# Editing a nanobody against a malectin domain-containing protein

The starting design is a nanobody that sits against strands and a C-terminal loop of its target, a malectin domain-containing protein from flowering plants (Mesangiospermae).

Starting design: EVKLVESGGGLVQPGGSLRLSCAASGFTVSKAVMGWYRQTPGKQRDLVADIIGDSPPYYGDSVKGRFTISRDNTKNTVYLQMNSLKPEDTAVYYCAAILLTFSDYSYWGQGTQVTVSS

Target: MSSFHINCGGRQETINGVTYDNDTDPASASMFFRSQRYYWAFSSTGNFINKGDGDYISTLNNTSILSMDNSQLYVNARISPISLTYYGFCLKNGTYTVKLHFAEIMFTGDKTYGNLGRRIFDIYIQGKLVLRDFNIADEAGGVGKEVIKSFRAVVTNSTLEIRFYWAGKGTTEIPSKGTYGPLISAISGKLYAFMMLLL

The binder's CDR2 lies along target Lys149 to Arg152, its CDR3 reaches target Lys99 and Lys190, and its framework residues Tyr37 and Trp108 rest against target Phe194. Numbering is sequential along each chain, not an antibody scheme, and edits always belong to the binder. Every verdict on binding is computed from predicted structures, with nothing measured.

## Trial 1

Q: Ile52 rests against target Phe151, Arg152 and Tyr192. Asp54 forms a salt bridge with target Lys149, pairs backbones with target Ser150 and touches target Phe151. Is p.Ile52Leu with p.Asp54Ser harmful or helpful?

A: Very harmful, the prediction suggests, so the starting design remains the current lead. No reliable pose emerges. Losing the negative charge or changing the branching at 52 could be responsible.

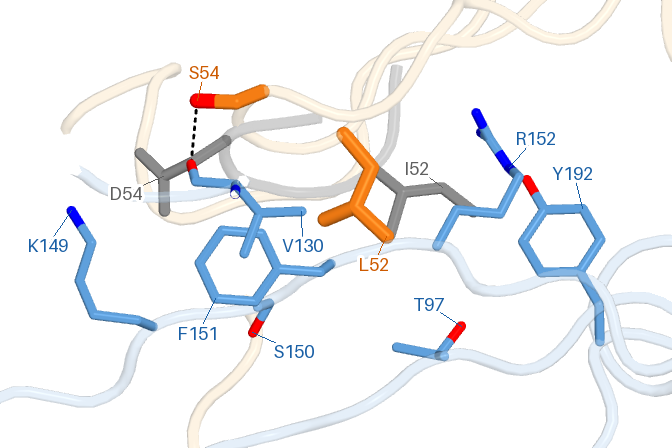
Edits p.Ile52Leu and p.Asp54Ser, old side chains gray and new ones orange, with target residues including Lys149, Phe151 and Arg152 in blue. Dashes in these pictures mark polar contacts in a single prediction; the text goes by what most predictions agree on, which may be fewer bonds.

## Trial 2

Q: Tyr58 leans on target Arg152, and Ile98 on target Tyr192. Is binding diminished by p.Tyr58Asn with p.Ile98Val?

A: No, predicted binding is about the same, and the current lead stays. Asn58 still touches target Arg152, while the shorter Val98 loses steady contact. New contacts may compensate: Leu100 meets target Lys99, and Ser103 hydrogen-bonds to target Asn16.

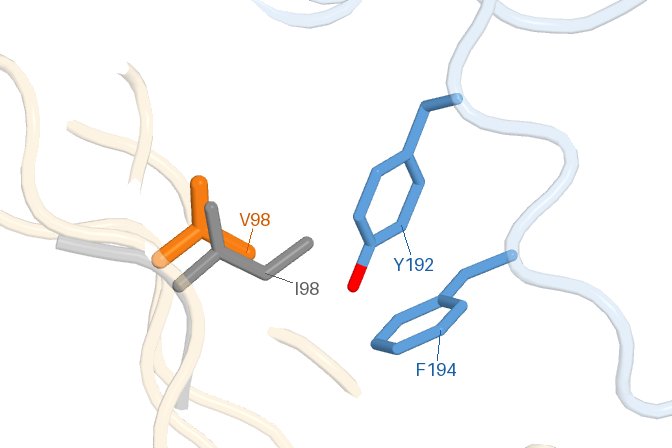
Edit p.Ile98Val with target Tyr192 and Phe194.

## Trial 3

Q: Pro56's backbone hydrogen-bonds to target Arg152, and Leu100 touches target Ser150. Is p.Pro56Gln with p.Leu100His affinity-enhancing, affinity-reducing or affinity-neutral?

A: Strongly affinity-reducing, as modelled, and neither edit is kept. The binder cannot be placed reliably. Proline's ring may hold CDR2 in shape, although this pair does not isolate its effect.

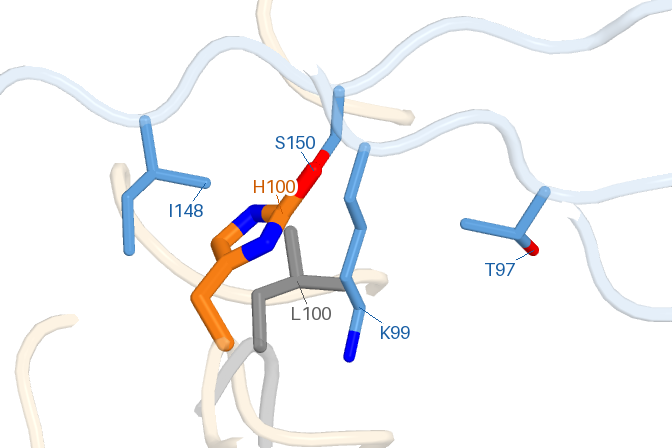
Edit p.Leu100His with target Thr97, Lys99 and Ser150.

## Trial 4

Q: Ile98 contacts target Tyr192, and Ser103 grazes target Asn16. Does p.Ile98Leu with p.Ser103Asp reduce binding?

A: No, predicted binding holds, though the current lead stays. Leu98 meets target Met195 instead, and Asp103 skims target Asn16 and Val18. Ile52 gains target Thr97 while Tyr58 loses target Arg152. These trades plausibly cancel.

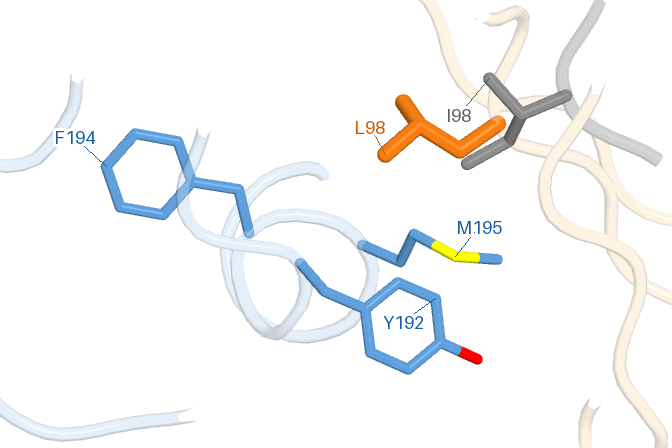
Edit p.Ile98Leu with target Tyr192, Phe194 and Met195.

## Trial 5

Q: Tyr58 touches target Arg152, and Leu100 target Ser150. Is p.Tyr58Ile with p.Leu100His an improvement or a regression?

A: Neither; it is predicted to bind on par and is not adopted. In a different pose, Ile58 grazes target Lys128, while His100 touches target Lys149 and Ser150 and hydrogen-bonds to the latter's backbone. Histidine can thus be tolerated, which casts suspicion on p.Pro56Gln in trial 3.

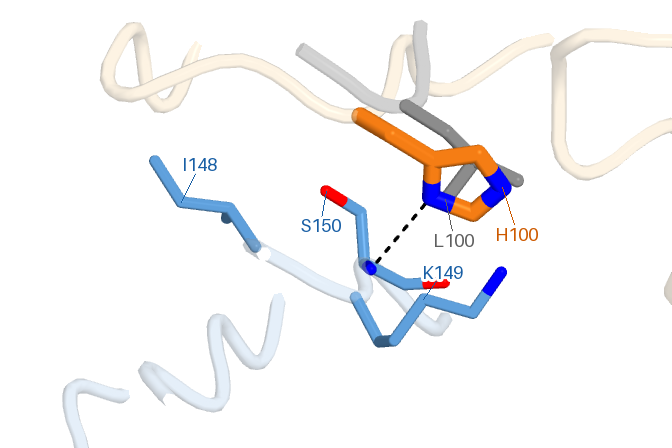
Edit p.Leu100His with target Lys149 and Ser150, the old binder overlaid on the new pose.

## Trial 6

Q: Pro57 only brushes target Arg152. Is p.Pro57Asp harmful or helpful?

A: Very harmful, by prediction, and it is dropped. No dependable pose remains. So faint a contact cannot explain the loss; proline's backbone constraint may matter more than an acid near arginine.

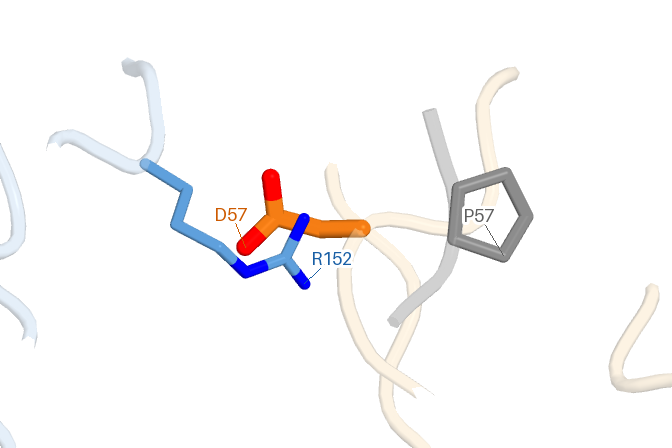
Edit p.Pro57Asp with target Arg152, overlaid on the earlier pose.

## Trial 7

Q: Pro56's backbone bonds to target Arg152, and Phe102 nestles against target Ile15, Asn70, Leu73 and His101. Is binding diminished by p.Pro56Ile with p.Phe102Tyr?

A: Yes, predicted binding is diminished, and the current lead stays. The pose is uncertain. Losing proline may loosen CDR2, or tyrosine's hydroxyl may suit the partly nonpolar patch poorly.

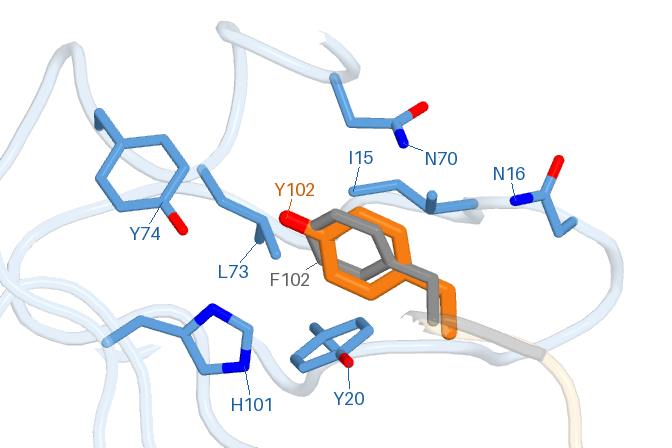
Edit p.Phe102Tyr with target Ile15, Asn70, Leu73 and His101, overlaid on the earlier pose.

## Trial 8

Q: Ser55 hydrogen-bonds to the backbone of target Arg152, a residue Tyr58 also touches. Is p.Ser55Arg with p.Tyr58Val affinity-enhancing, affinity-reducing or affinity-neutral?

A: Sharply affinity-reducing in the prediction, so both are discarded. No trustworthy pose appears. Position 58 has tolerated changes, making Arg55 the likelier cause: it replaces a small hydroxyl side chain with bulk and positive charge beside a basic strand.

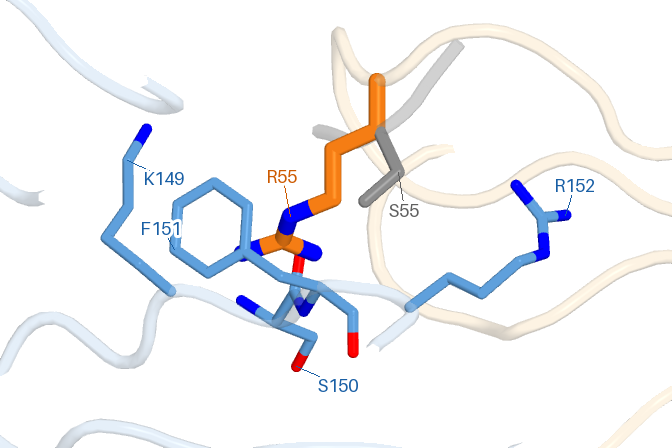
Edit p.Ser55Arg with target Lys149 to Arg152, overlaid on the earlier pose.

## Trial 9

Q: Asp54 engages target Lys149, Ser150 and Phe151, while Ser106 has no steady partner. Does p.Asp54Glu with p.Ser106Gln reduce binding?

A: No, it increases predicted binding, and this variant becomes the current lead. Glu54 preserves the salt bridge and backbone pairing while lying against target Lys149 and Phe151. Gln106 hydrogen-bonds to the backbones of target Ala193 and Met195 and contacts target Phe194 and Met195. Longer reach probably helps, though neither edit earns sole credit.

Elsewhere, Arg45, Ser55 and Leu100 gain packing with target Met196, Arg152 and Thr97, respectively. Tyr58 eases off target Arg152, and Asp104 loses its bridge to target Lys99.

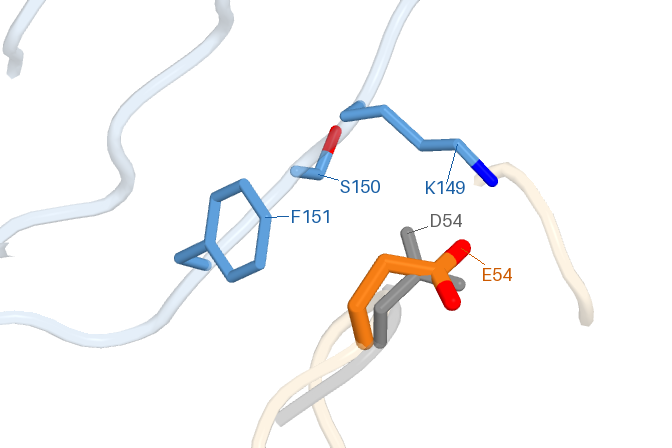
Edit p.Asp54Glu with target Lys149, Ser150 and Phe151.

## Trial 10

Q: Tyr58 now just grazes target Arg152, and Ser103 lacks steady contact. Is p.Tyr58Asp with p.Ser103Pro an improvement or a regression?

A: A predicted improvement, and both edits join the current lead. Asp58 and Pro103 merely brush target Arg152 and Lys190, respectively. Ser55 gains target Phe151, while Arg45, Ile52 and Phe102 lose target Met196, Tyr192 and Ile15, in that order. The contacts do not explain the gain; charge attraction or a stiffer CDR3 might.

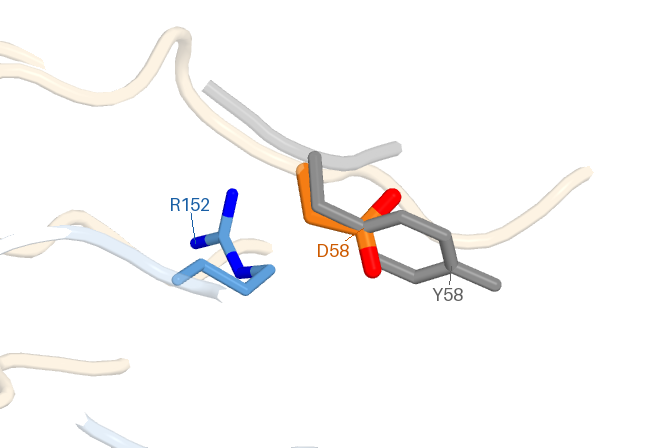
Edit p.Tyr58Asp with target Arg152.

## Trial 11

Q: Asp104 forms a salt bridge with target Lys190. Is p.Asp104Gln harmful or helpful?

A: Very harmful, as computed, so Asp104 stays. The variant has no convincing pose. Neutral glutamine cannot form a salt bridge, suggesting that this charge pair anchors CDR3.

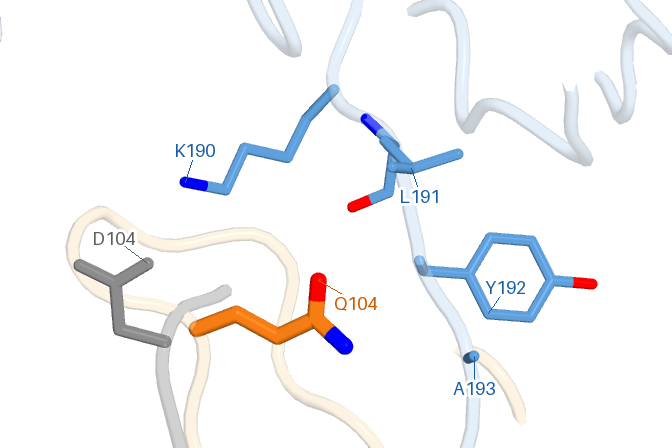
Edit p.Asp104Gln with target Lys190 to Ala193, overlaid on the earlier pose.

## Trial 12

Q: Ser55 sits against target Phe151 and Arg152, hydrogen-bonding to the latter's backbone. Is binding diminished by p.Ser55Leu?

A: Yes, predicted binding is greatly diminished, and Ser55 stays. Placement becomes unreliable. Leucine, like arginine earlier, is larger and lacks a hydroxyl, so the site probably needs a small hydrogen-bonding residue.

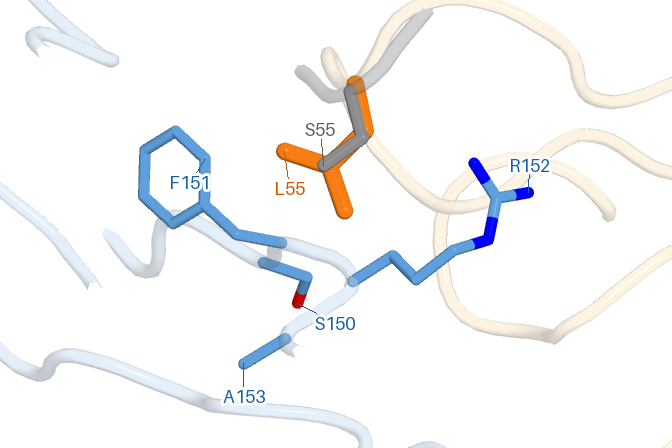
Edit p.Ser55Leu with target Phe151 and Arg152, overlaid on the earlier pose.

## Trial 13

Q: Asp50 forms a salt bridge with target Arg152 and hydrogen bonds with target Arg152 and Tyr192. Glu54 bridges to target Lys149 and contacts target Ser150 and Phe151. Is p.Asp50Tyr with p.Glu54Tyr affinity-enhancing, affinity-reducing or affinity-neutral?

A: Strongly affinity-reducing, by prediction, and neither is kept. No pose is dependable. Bulky neutral rings replace both acids, probably sacrificing attraction to the basic strand, though their effects cannot be separated.

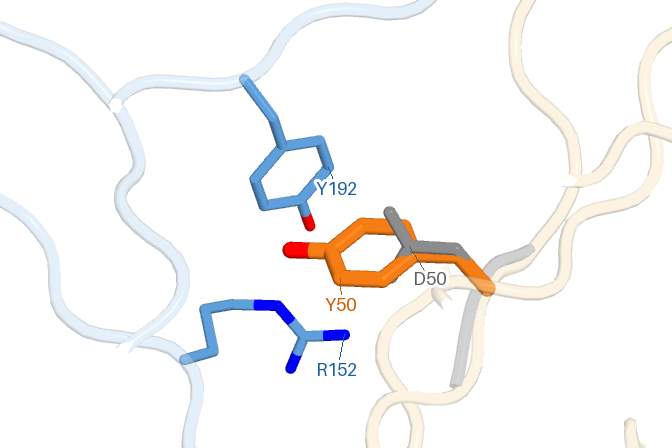
Edit p.Asp50Tyr with target Arg152 and Tyr192, overlaid on the earlier pose.

## Trial 14

Q: Asp58 skims target Arg152. Gln106 lies against target Phe194 and Met195, bonding to the latter's backbone. Does p.Asp58Tyr with p.Gln106Thr reduce binding?

A: Yes, it greatly reduces predicted binding, and the current lead stands. Tyr58 rests on target Arg152 again, but Thr106 has no steady partner. Ile52 trades target Thr97 for target Tyr192, which Ile98 loses, and Asp50 loses its backbone hydrogen bond to target Arg152. Threonine is probably too short to replace glutamine, although the reversion at 58 may contribute.

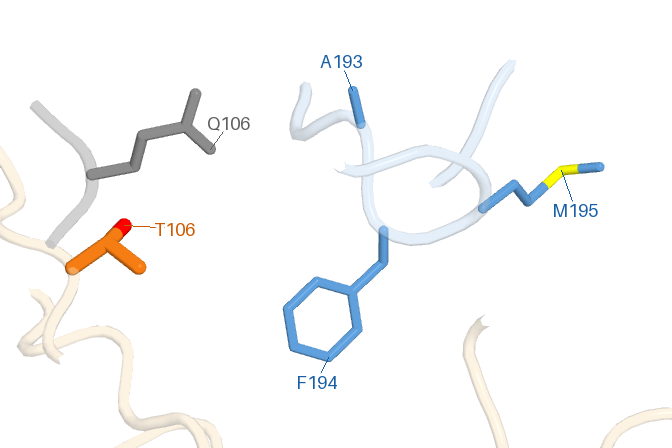
Edit p.Gln106Thr with target Ala193, Phe194 and Met195.

## Trial 15

Q: Gly35 lightly touches target Phe194, and Ile52 fits against target Thr97, Phe151 and Arg152. Is p.Gly35Tyr with p.Ile52Asn an improvement or a regression?

A: A large predicted regression, so both are dropped. No reliable pose results. Tyrosine may crowd the space glycine leaves, and polar asparagine may spoil the nonpolar packing at 52.

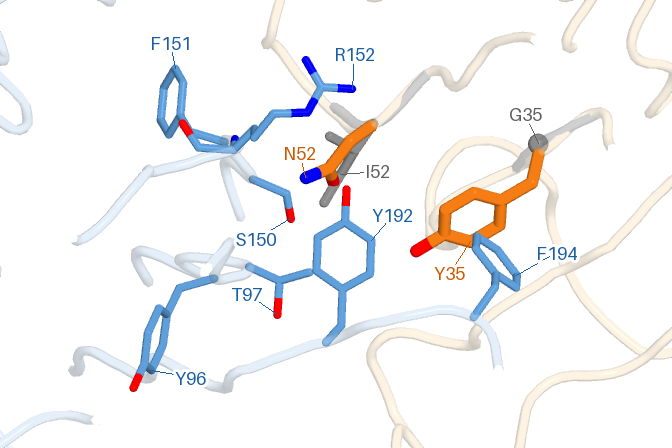
Edits p.Gly35Tyr and p.Ile52Asn with target Thr97, Phe151, Arg152 and Phe194, overlaid on the earlier pose.

## Trial 16

Q: Glu54 bridges to target Lys149 and contacts target Ser150 and Phe151. Ile98 rests on target Tyr192 and Phe194. Is p.Glu54Ser with p.Ile98Val harmful or helpful?

A: Very harmful, as modelled, and the current lead stays. The pose is unresolved. Val98 is tolerated in trial 2, in another background, whereas Ser54 also accompanies the loss in trial 1, so the missing acid is the likelier cause.

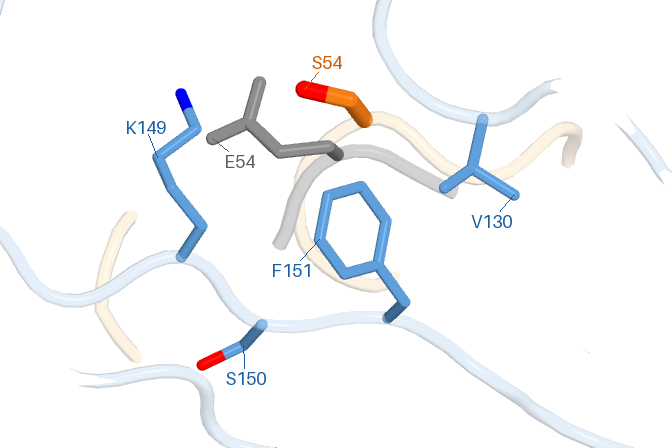
Edit p.Glu54Ser with target Lys149, Ser150 and Phe151.

## Trial 17

Q: Thr101, whose backbone bonds to target Lys99 in the starting design, has no steady contact in the current lead. Is binding diminished by p.Thr101Asp?

A: No; predicted binding is greatly enhanced, and the edit is kept. Asp101 forms a salt bridge with target Lys99. The gain probably comes from giving this lysine an acidic partner again after Asp104 lets go in trial 9.

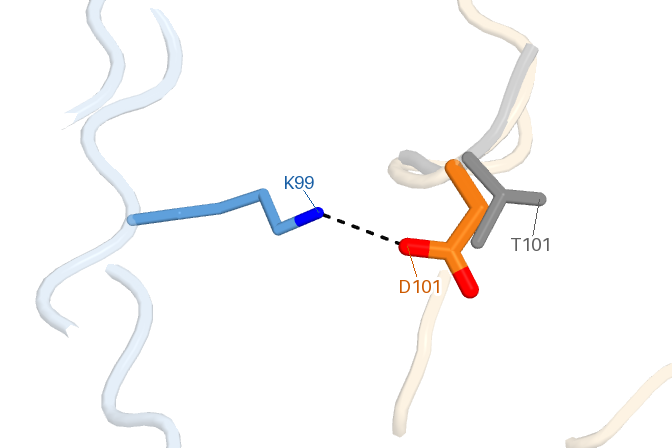
Edit p.Thr101Asp with target Lys99.

## What the target wants

The best design overall comes from trial 17 and is predicted to bind far better than the start. It carries p.Asp54Glu, p.Tyr58Asp, p.Thr101Asp, p.Ser103Pro and p.Ser106Gln.

Final design: EVKLVESGGGLVQPGGSLRLSCAASGFTVSKAVMGWYRQTPGKQRDLVADIIGESPPDYGDSVKGRFTISRDNTKNTVYLQMNSLKPEDTAVYYCAAILLDFPDYQYWGQGTQVTVSS

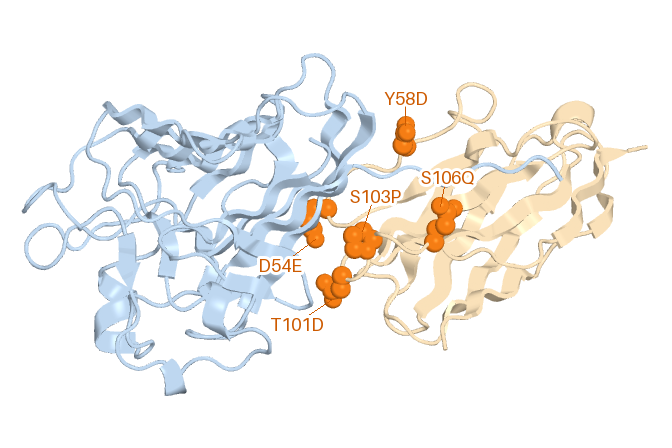
The whole final complex, target pale blue and binder pale orange, with side chains that differ from the start as orange spheres.

The predictions favor binder acids facing the target's basic residues: Asp50 for target Arg152, Glu54 for target Lys149, Asp101 for target Lys99 and Asp104 for target Lys190. Single edits support 101 and 104, while the evidence for 50 and 54 comes from pairs.

Along the target strand, they favor nonpolar Ile52, small hydrogen-bonding Ser55, and prolines at 56 and 57. At the target's C-terminal loop, they favor a long polar side chain such as Gln106 that reaches the backbone, with binder Val33, Tyr37, Ile98 and Trp108 supplying nonpolar surface around target Phe194. Binder positions 58, 98, 100 and 103 appear more forgiving, with Asp58 and Pro103 favored as a pair.

The predictions argue against neutralising the bridging acids, putting bulk at 55 or replacing the CDR2 prolines and, less certainly, against shortening Gln106 or filling the space at Gly35.